# Fitting a nanobody to a HicA toxin

Charged side chains are comfortable in water, and a binder that covers them has to compensate for the water it displaces. That is the problem posed by this site on a bacterial HicA family addiction module toxin, where acidic residues sit among hydrophobic ones across helices and loops.

Target sequence: MSERLPSLTPKQVLKALTRKEAGFYIHHVSASGHRYLAHPDDPSIRVVIPFHTRELPRGTLHSILKQAKLSREEFLDLLRG

Starting nanobody (VHH): QVQLQESGGGLVQTGGSLRLSCKASGRTSSLQVMAWSRQAPGKQREFVASIRLRSGVTYYSGSVKGRFTVSRDNAKETVYLQMNDLKPEDSAVYYCAAGKRIQMKLRPEEADYWGRGTQVTVSS

The predicted pose of the binder on its target:
């Protein structure tokens, strides 16, 4: 029943979160290339995606989802489209 | 197709409480978020509260925060709006709404389905 999160690159996570359905947008990009995402419906949301690794460590991916206020199941739905 | 049916509206004194229910039926597996909106006479329909069905994350308009609570039962086909400390300005037709897309809120312009509404009247 419960599905594990797959191994994902920062680019794949960014693509999923910026889909129209999810509605996150890039607020800015740091000098090091990190993407800072926000959401128009919740000013408390601040998602940081490190853009320097090929695949995100699982702990980093979990932190990104927590920052985005998305459950694992909701995020998997976004990935599958 | 999804049908939404509100119940629980009525007449209540200022400071009183009401609990609204919204039962979803039909092809409900596609739903991601349910919400309550309200419309007073001569005004536009406005967002009140929402709950994301998978995660349980909730949002409230500023005018109701701290007084209203949205929740979902274990069946996950019914949502509730507990309205406490009611004020005359809360008088409106309350509508249940549902959406098929993952959204943080579900504003009226974003809803895919609407119920017929239930009247709440708060007397002074």
């Amino acid at each position: 029943m419960s599905e594990r999160l797959p191994s994902l690159t920062p680019k794949q996570v960014l693509k999923a979160l910026t889909r129209k359905e999810a509605g996150f947008y890039i607020h800015h990009v740091s000098a090091s290339g990190h993407r800072y995402l926000a959401h128009p419906d919740d000013p408390s949301i601040r998602v940081v995606i490190p853009f320097h690794t090929r695949e995100l460590p699982r702990g980093t991916l979990h932190s990104i989802l927590k920052q985005a206020k998305l459950s694992r199941e909701e995020f998997l739905d976004l990935l599958r489209g | 197709q999804v049908q939404l049916q509100e119940s629980g509206g009525g007449l209540v004194q200022t400071g009183g409480s009401l609990r609204l229910s919204c039962k979803a039926s039909g092809r409900t597996s596609s739903l991601q978020v349910m919400a309550w909106s309200r419309q007073a006479p001569g005004k536009q329909r406005e967002f009140v509260a929402s709950i994301r069905l998978r995660s349980g994350v909730t949002y409230y308009s500023g005018s109701v925060k701290g007084r209203f609570t949205v929740s979902r039962d274990n069946a996950k086909e019914t949502v509730y709006l507990q309205m406490n400390d009611l004020k005359p300005e809360d008088s409106a037709v309350y509508y249940c709404a549902a959406g098929k897309r993952i959204q943080m809120k579900l504003r009226p312009e974003e809803a895919d389905y609407w119920g017929r509404g239930t009247q709440v009247t708060v007397s002074s």

Numbering runs sequentially along each chain, without an antibody scheme. Every structure and verdict here comes from computation, and no affinity has been measured. A script chooses the edits, and each mutant is made from and compared with the incumbent, the best design so far. Edits are discarded unless their mutant takes over. Edited positions always belong to the nanobody.

## 1. What does K105->A do in CDR3?

Prediction: affinity decreases. K105 lies against the target's D41, whereas alanine makes a backbone hydrogen bond to it. That bond apparently does not make up for removing a long, positive side chain beside an acid.

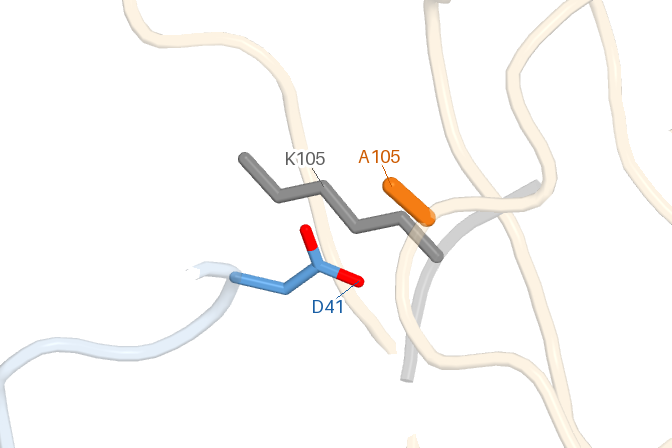
K105->A near target D41, with the old side chain gray, the new one orange and target residues blue. In every panel, a dashed line is a polar contact in that particular model; only those that persist from model to model count as bonds in the text.

## 2. How does V57->Q pair with I102->A?

Prediction: the pair is deleterious. V57 in CDR2 only grazes the target's K69, while I102 in CDR3 rests on target E74 and L78. The mutant has no reliable pose. Lost hydrophobic packing at 102 is a plausible cause, though both edits could contribute.

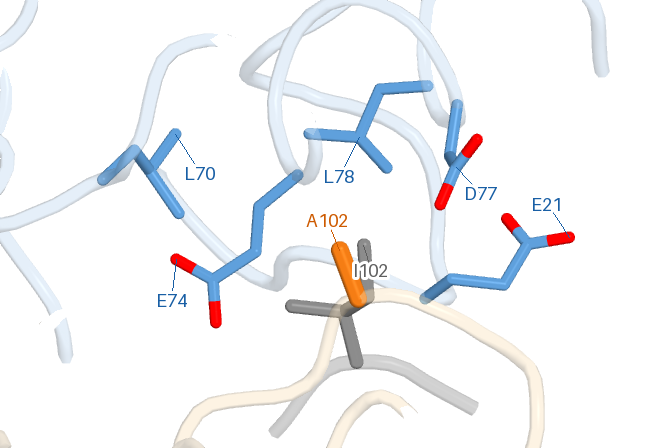
I102->A with target E21, L70, E74, D77 and L78.

## 3. What happens with M104->K?

Prediction: affinity falls sharply. M104 in CDR3 covers the target's F24, H39, D41 and I45, and with lysine no dependable complex emerges. Despite the nearby acid, this patch is largely nonpolar and probably a costly place to bury a charge.

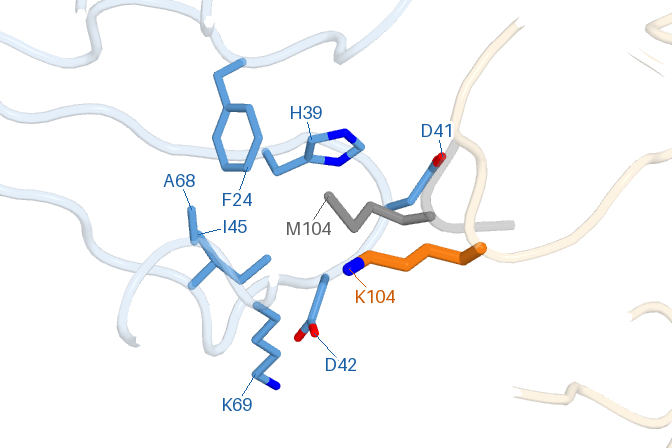
M104->K with target F24, H39, D41 and I45.

## 4. What about R52->V with K105->S?

Prediction: this mutant is strongly deleterious. R52 in CDR2 forms a salt bridge with target E74 and a hydrogen bond to the backbone of target K69. Valine's side chain can do neither, and serine removes the charge beside target D41. The pose becomes uncertain, and the two effects cannot be separated.

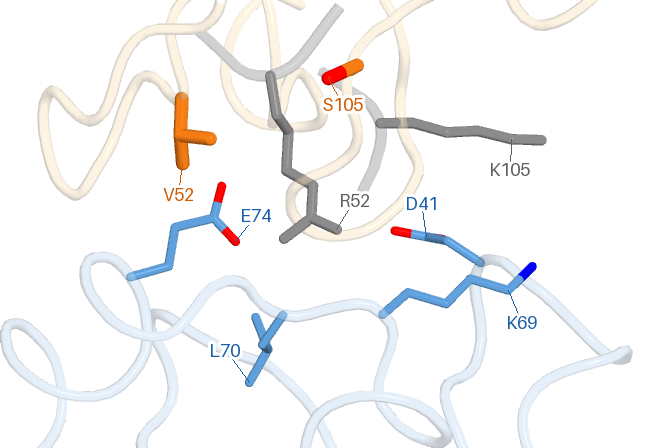
R52->V and K105->S with target D41, K69, L70 and E74.

## 5. How does I102->P fare?

Prediction: a large drop in affinity. Isoleucine's packing against target E74 and L78 gives way to an unresolved interface. Proline reaches less far, restricts the loop and lacks a backbone NH, any of which might matter.

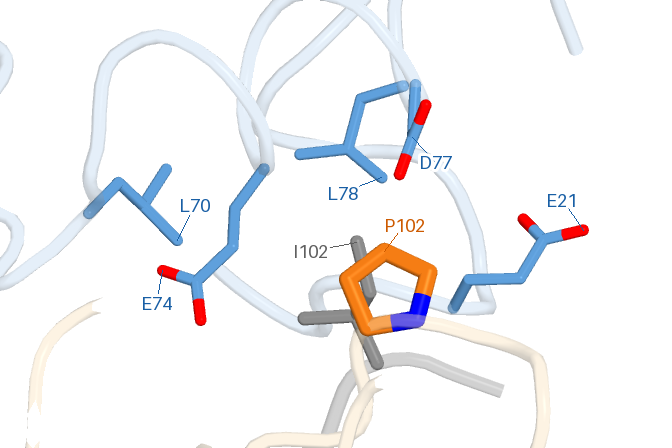
I102->P with target E21, L70, E74, D77 and L78.

## 6. What comes of S55->D and R101->K?

Prediction: affinity decreases greatly. S55 in CDR2 hydrogen-bonds to target E74, and R101 in CDR3 leans on target E21. The mutant cannot be placed reliably. Aspartate could repel E74, but the lysine edit may be costly too.

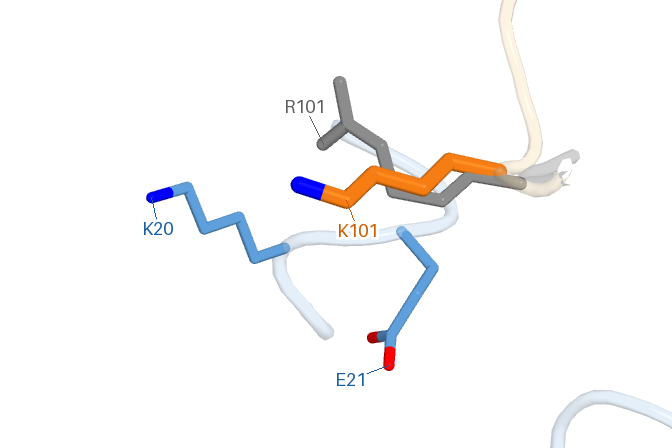
R101->K, overlaid on the incumbent's pose, with target K20 and E21.

## 7. What do Q32->Y and S55->H change?

Prediction: affinity increases. In CDR1, Q32 scarcely reaches target D77, whereas Y32 hydrogen-bonds to it and packs against both D77 and E74. H55 gives up serine's bonds to E74 and settles on the target's K69, L70 and S71. Both rings add contact surface, which may explain their joint benefit. This mutant becomes the incumbent.

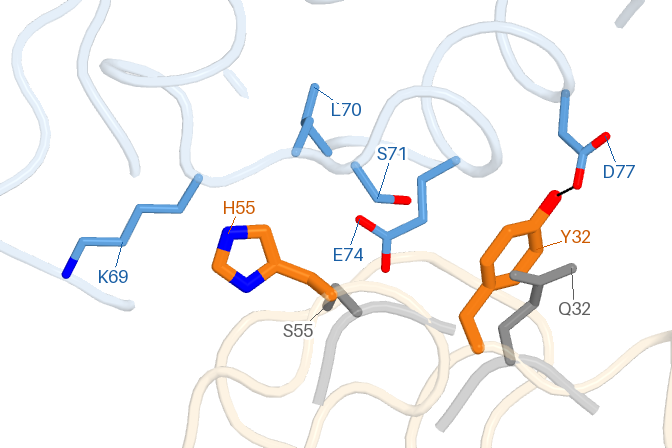
Q32->Y and S55->H with target K69, L70, S71, E74 and D77.

## 8. What follows from R52->D and Y59->R?

Prediction: the combination is highly deleterious. Aspartate replaces target E74's salt-bridge partner with a like charge, and arginine replaces the CDR2 tyrosine that hydrogen-bonds to target D42. No convincing pose remains. Repulsion at 52 is a likely contributor, although it is not tested alone.

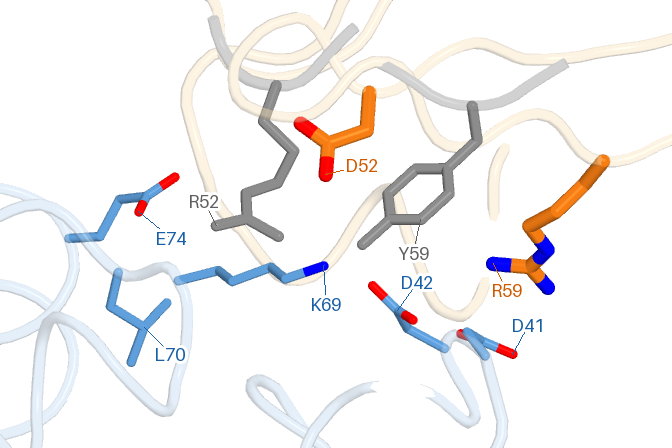
R52->D and Y59->R with target D41, D42, K69, L70 and E74.

## 9. What does Q103->F do in CDR3?

Prediction: the edit is roughly neutral. Q103 has no consistent contact with the target. Phenylalanine finds target E21, while the binder's R54 stops packing against target E74. The gain and loss may cancel, and the incumbent stays.

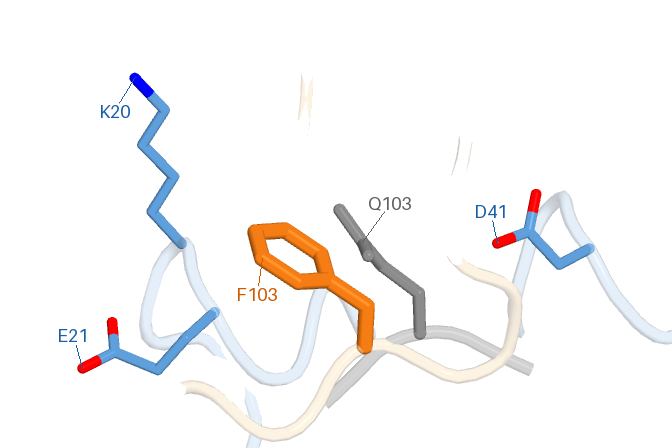
Q103->F with target K20, E21 and D41.

## 10. How do I102->T and R107->F fare together?

Prediction: affinity drops steeply. I102 now makes a backbone-to-backbone hydrogen bond with target E21 as well as packing on E74 and L78, and R107 in CDR3 forms a salt bridge with target D41. The mutant's placement is uncertain. Threonine offers less nonpolar surface and phenylalanine has no charge, so either could be responsible.

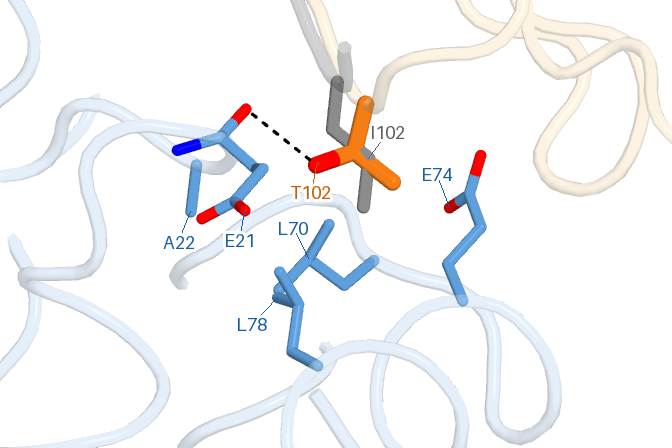
I102->T with target E21, A22, L70, E74 and L78.

## 11. What about R52->E with R54->N?

Prediction: a large loss of affinity. These CDR2 arginines pair with the target's E74 and D77, respectively. The edits remove both positive charges and add a negative one facing an acidic helix, which could explain why no reliable pose is found.

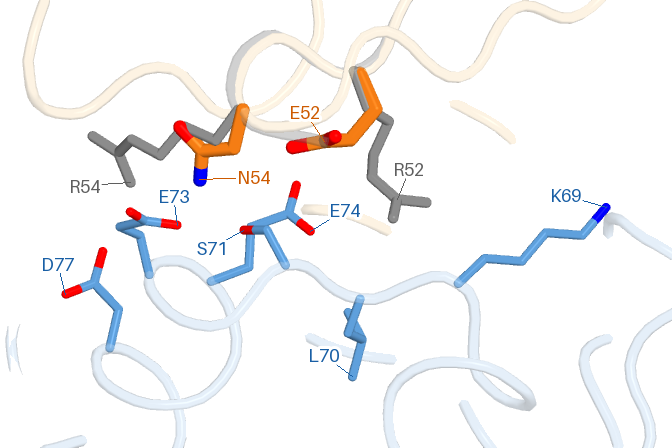
R52->E and R54->N, overlaid on the incumbent's pose, with target K69, S71, E73, E74 and D77.

## 12. What happens with Y32->I and R54->Y?

Prediction: the pair is strongly deleterious. Target D77 accepts a hydrogen bond from Y32 and forms a salt bridge with R54. Isoleucine has no hydroxyl and tyrosine has no charge, so D77 may lose both partners at once. The modelled complex is too uncertain to show new contacts.

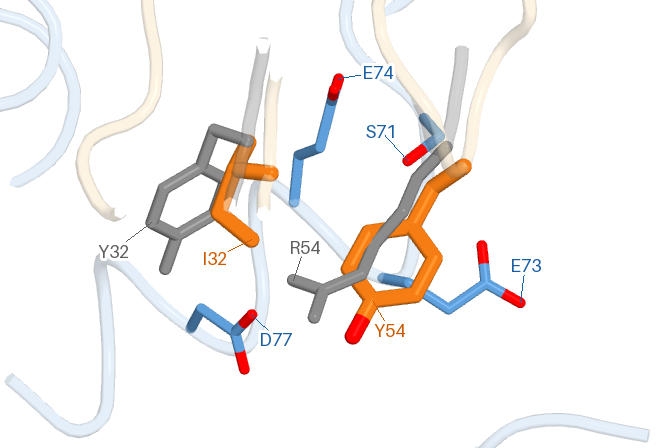
Y32->I and R54->Y with target S71, E73, E74 and D77.

## 13. What comes of R54->L and K105->P?

Prediction: the pair is beneficial. L54 gives up the salt bridge to target D77, but packs along E73, E74 and D77 and makes a backbone hydrogen bond to target S71. P105 has no steady contact, where lysine touched target D41.

The change spreads through the binder: Y32 gains target E21, H55 trades K69 for E74, and Y59 leaves D42. A closer fit to the helix or a stiffer CDR3 might explain the result, but neither edit can be credited alone. Both pass into the new incumbent.

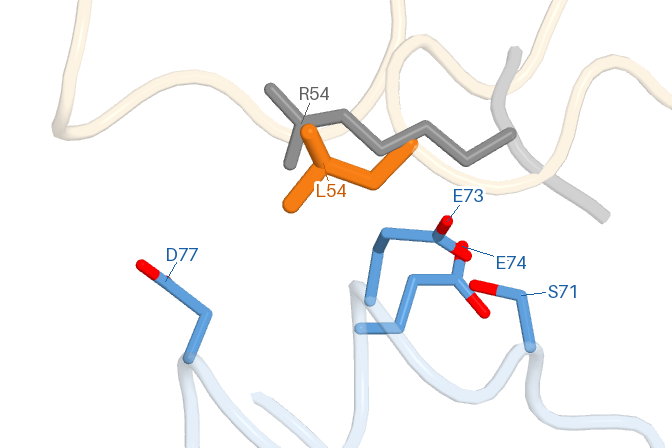
R54->L with target S71, E73, E74 and D77.

## 14. How does L54->F fare?

Prediction: affinity decreases sharply. Leucine's fit against target E73, E74 and D77 is replaced by an uncertain pose. Phenylalanine is also hydrophobic, so the problem may be its larger, rigid ring.

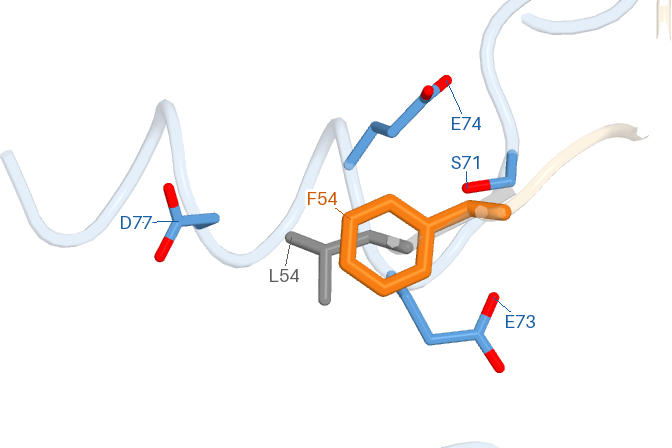
L54->F with target S71, E73, E74 and D77.

## 15. And L54->N?

Prediction: this edit is highly deleterious. Asparagine is close to leucine in size and could in principle keep the backbone bond to target S71, yet no dependable pose results. Together with the phenylalanine mutant, this suggests that a flexible aliphatic surface suits the carbon stems of the target's acidic side chains.

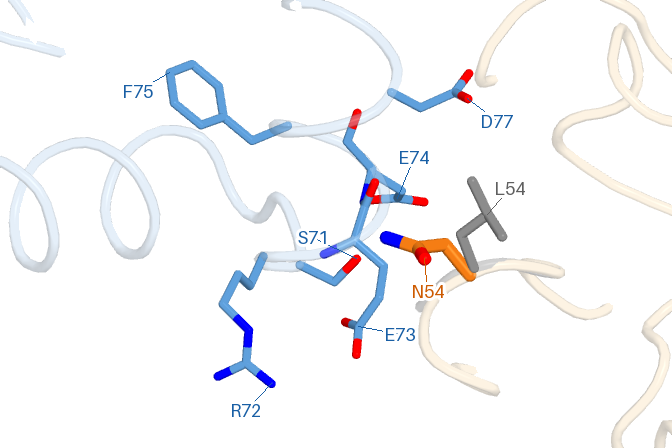
L54->N, overlaid on the incumbent's pose, with target S71, E73, E74 and D77.

## 16. What do R52->Q and I102->F change?

Prediction: affinity falls a long way. Glutamine can donate hydrogen bonds but cannot reproduce R52's salt bridge with target E74. Phenylalanine may crowd the spot where I102 meets target E21 and E74. With two edits and no trustworthy pose, the cause stays open.

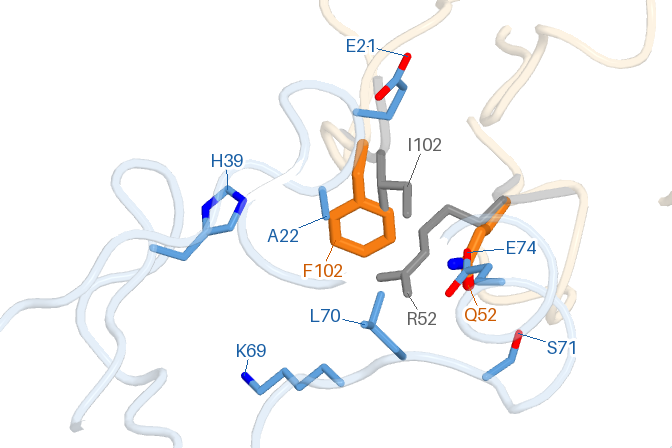
R52->Q and I102->F, overlaid on the incumbent's pose, with target E21, K69, L70 and E74.

## 17. What does R101->K do alone?

Prediction: it is strongly deleterious. In this incumbent, R101 packs against target E21 and hydrogen-bonds to the backbone of target K20. Lysine keeps the charge, but the pose becomes unreliable, suggesting that arginine's reach or its flat group of hydrogen-bond donors matters. The same edit may have contributed to mutant 6's result.

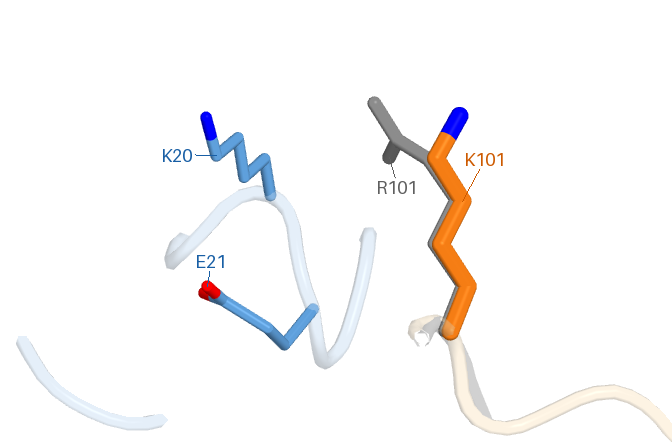
R101->K, overlaid on the incumbent's pose, with target K20 and E21.

## 18. How does R52->E pair with Q103->Y?

Prediction: affinity decreases greatly. Glutamate faces target E74 with a like charge and cannot donate R52's hydrogen bond to target K69. Q103 only brushes target D41. Without a reliable pose, and with the charge reversal alongside it, tyrosine's own effect is unknown.

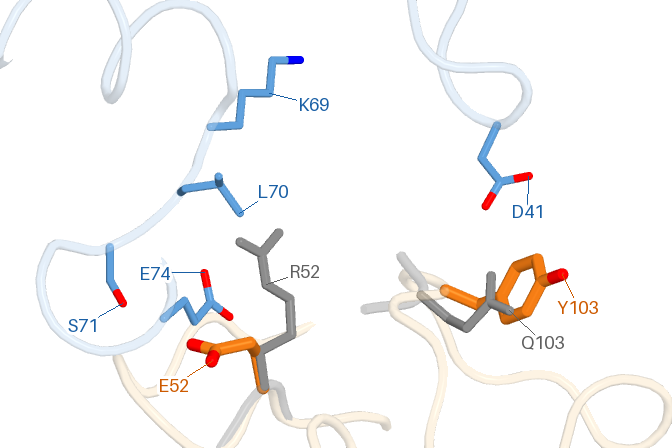
R52->E and Q103->Y with target D41, K69, L70, S71 and E74.

## 19. What does Q103->F do in this incumbent?

Prediction: affinity increases. Where glutamine hardly reaches target D41, phenylalanine nestles against the target's F24, H39, I45, K69 and L70. This largely nonpolar patch suits an aromatic ring, and it overlaps the one M104 covers in the starting design.

The same edit is predicted to be neutral in mutant 9. The backgrounds differ only by R54->L and K105->P, so one or both presumably help the ring reach this patch. This mutant becomes the incumbent.

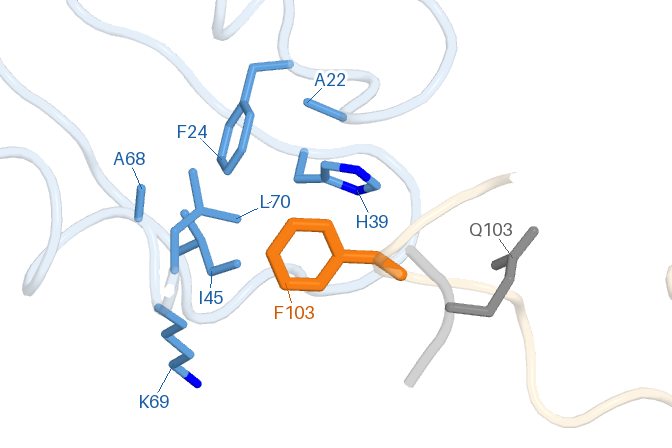
Q103->F with target F24, H39, I45, K69 and L70.

## What this target wants

The best design overall is mutant 19, carrying Q32->Y, R54->L, S55->H, Q103->F and K105->P. Its interface is modelled with confidence, and its predicted affinity is far above the starting design's.

Final sequence: QVQLQESGGGLVQTGGSLRLSCKASGRTSSLYVMAWSRQAPGKQREFVASIRLLHGVTYYSGSVKGRFTVSRDNAKETVYLQMNDLKPEDSAVYYCAAGKRIFMPLRPEEADYWGRGTQVTVSS

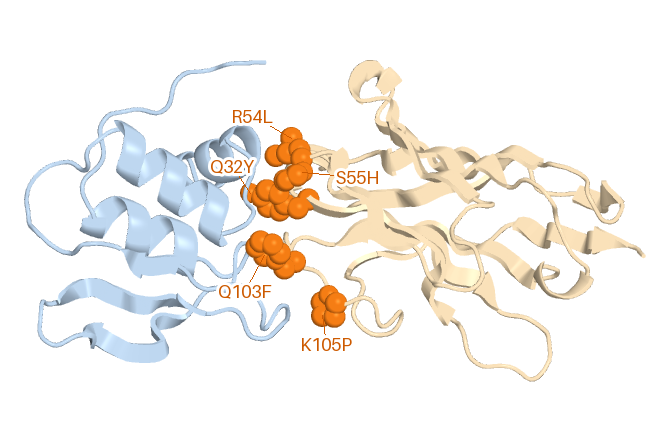
The final complex, with the target pale blue, the binder pale orange and side chains that differ from the start as orange spheres.

Along the target's acidic helix, the predictions favor a few polar anchors surrounded by close packing. The binder's R52 pairs with E74 and bonds to the K69 backbone, while Y32 offers D77 a ring and a hydroxyl. L54 lies along E73, E74 and D77, and H55 covers S71 and E74.

In CDR3, they favor a branched hydrophobe, I102, against the target's L70, E74 and L78, with its backbone bonded to E21. An aromatic F103 covers the patch around target F24 and I45, and P105 rests on D41. They also favor keeping R101 and M104, since lysine at either is predicted to be strongly deleterious, although neither is among the final interface's main contacts.

The predictions argue against shrinking or stiffening position 102, placing phenylalanine or asparagine at 54, and putting acids opposite target E74. Every mutant that replaces R52 fares far worse, though always with a second edit. Above all, they favor matching shape as well as charge, and retesting a neutral edit once its surroundings have changed.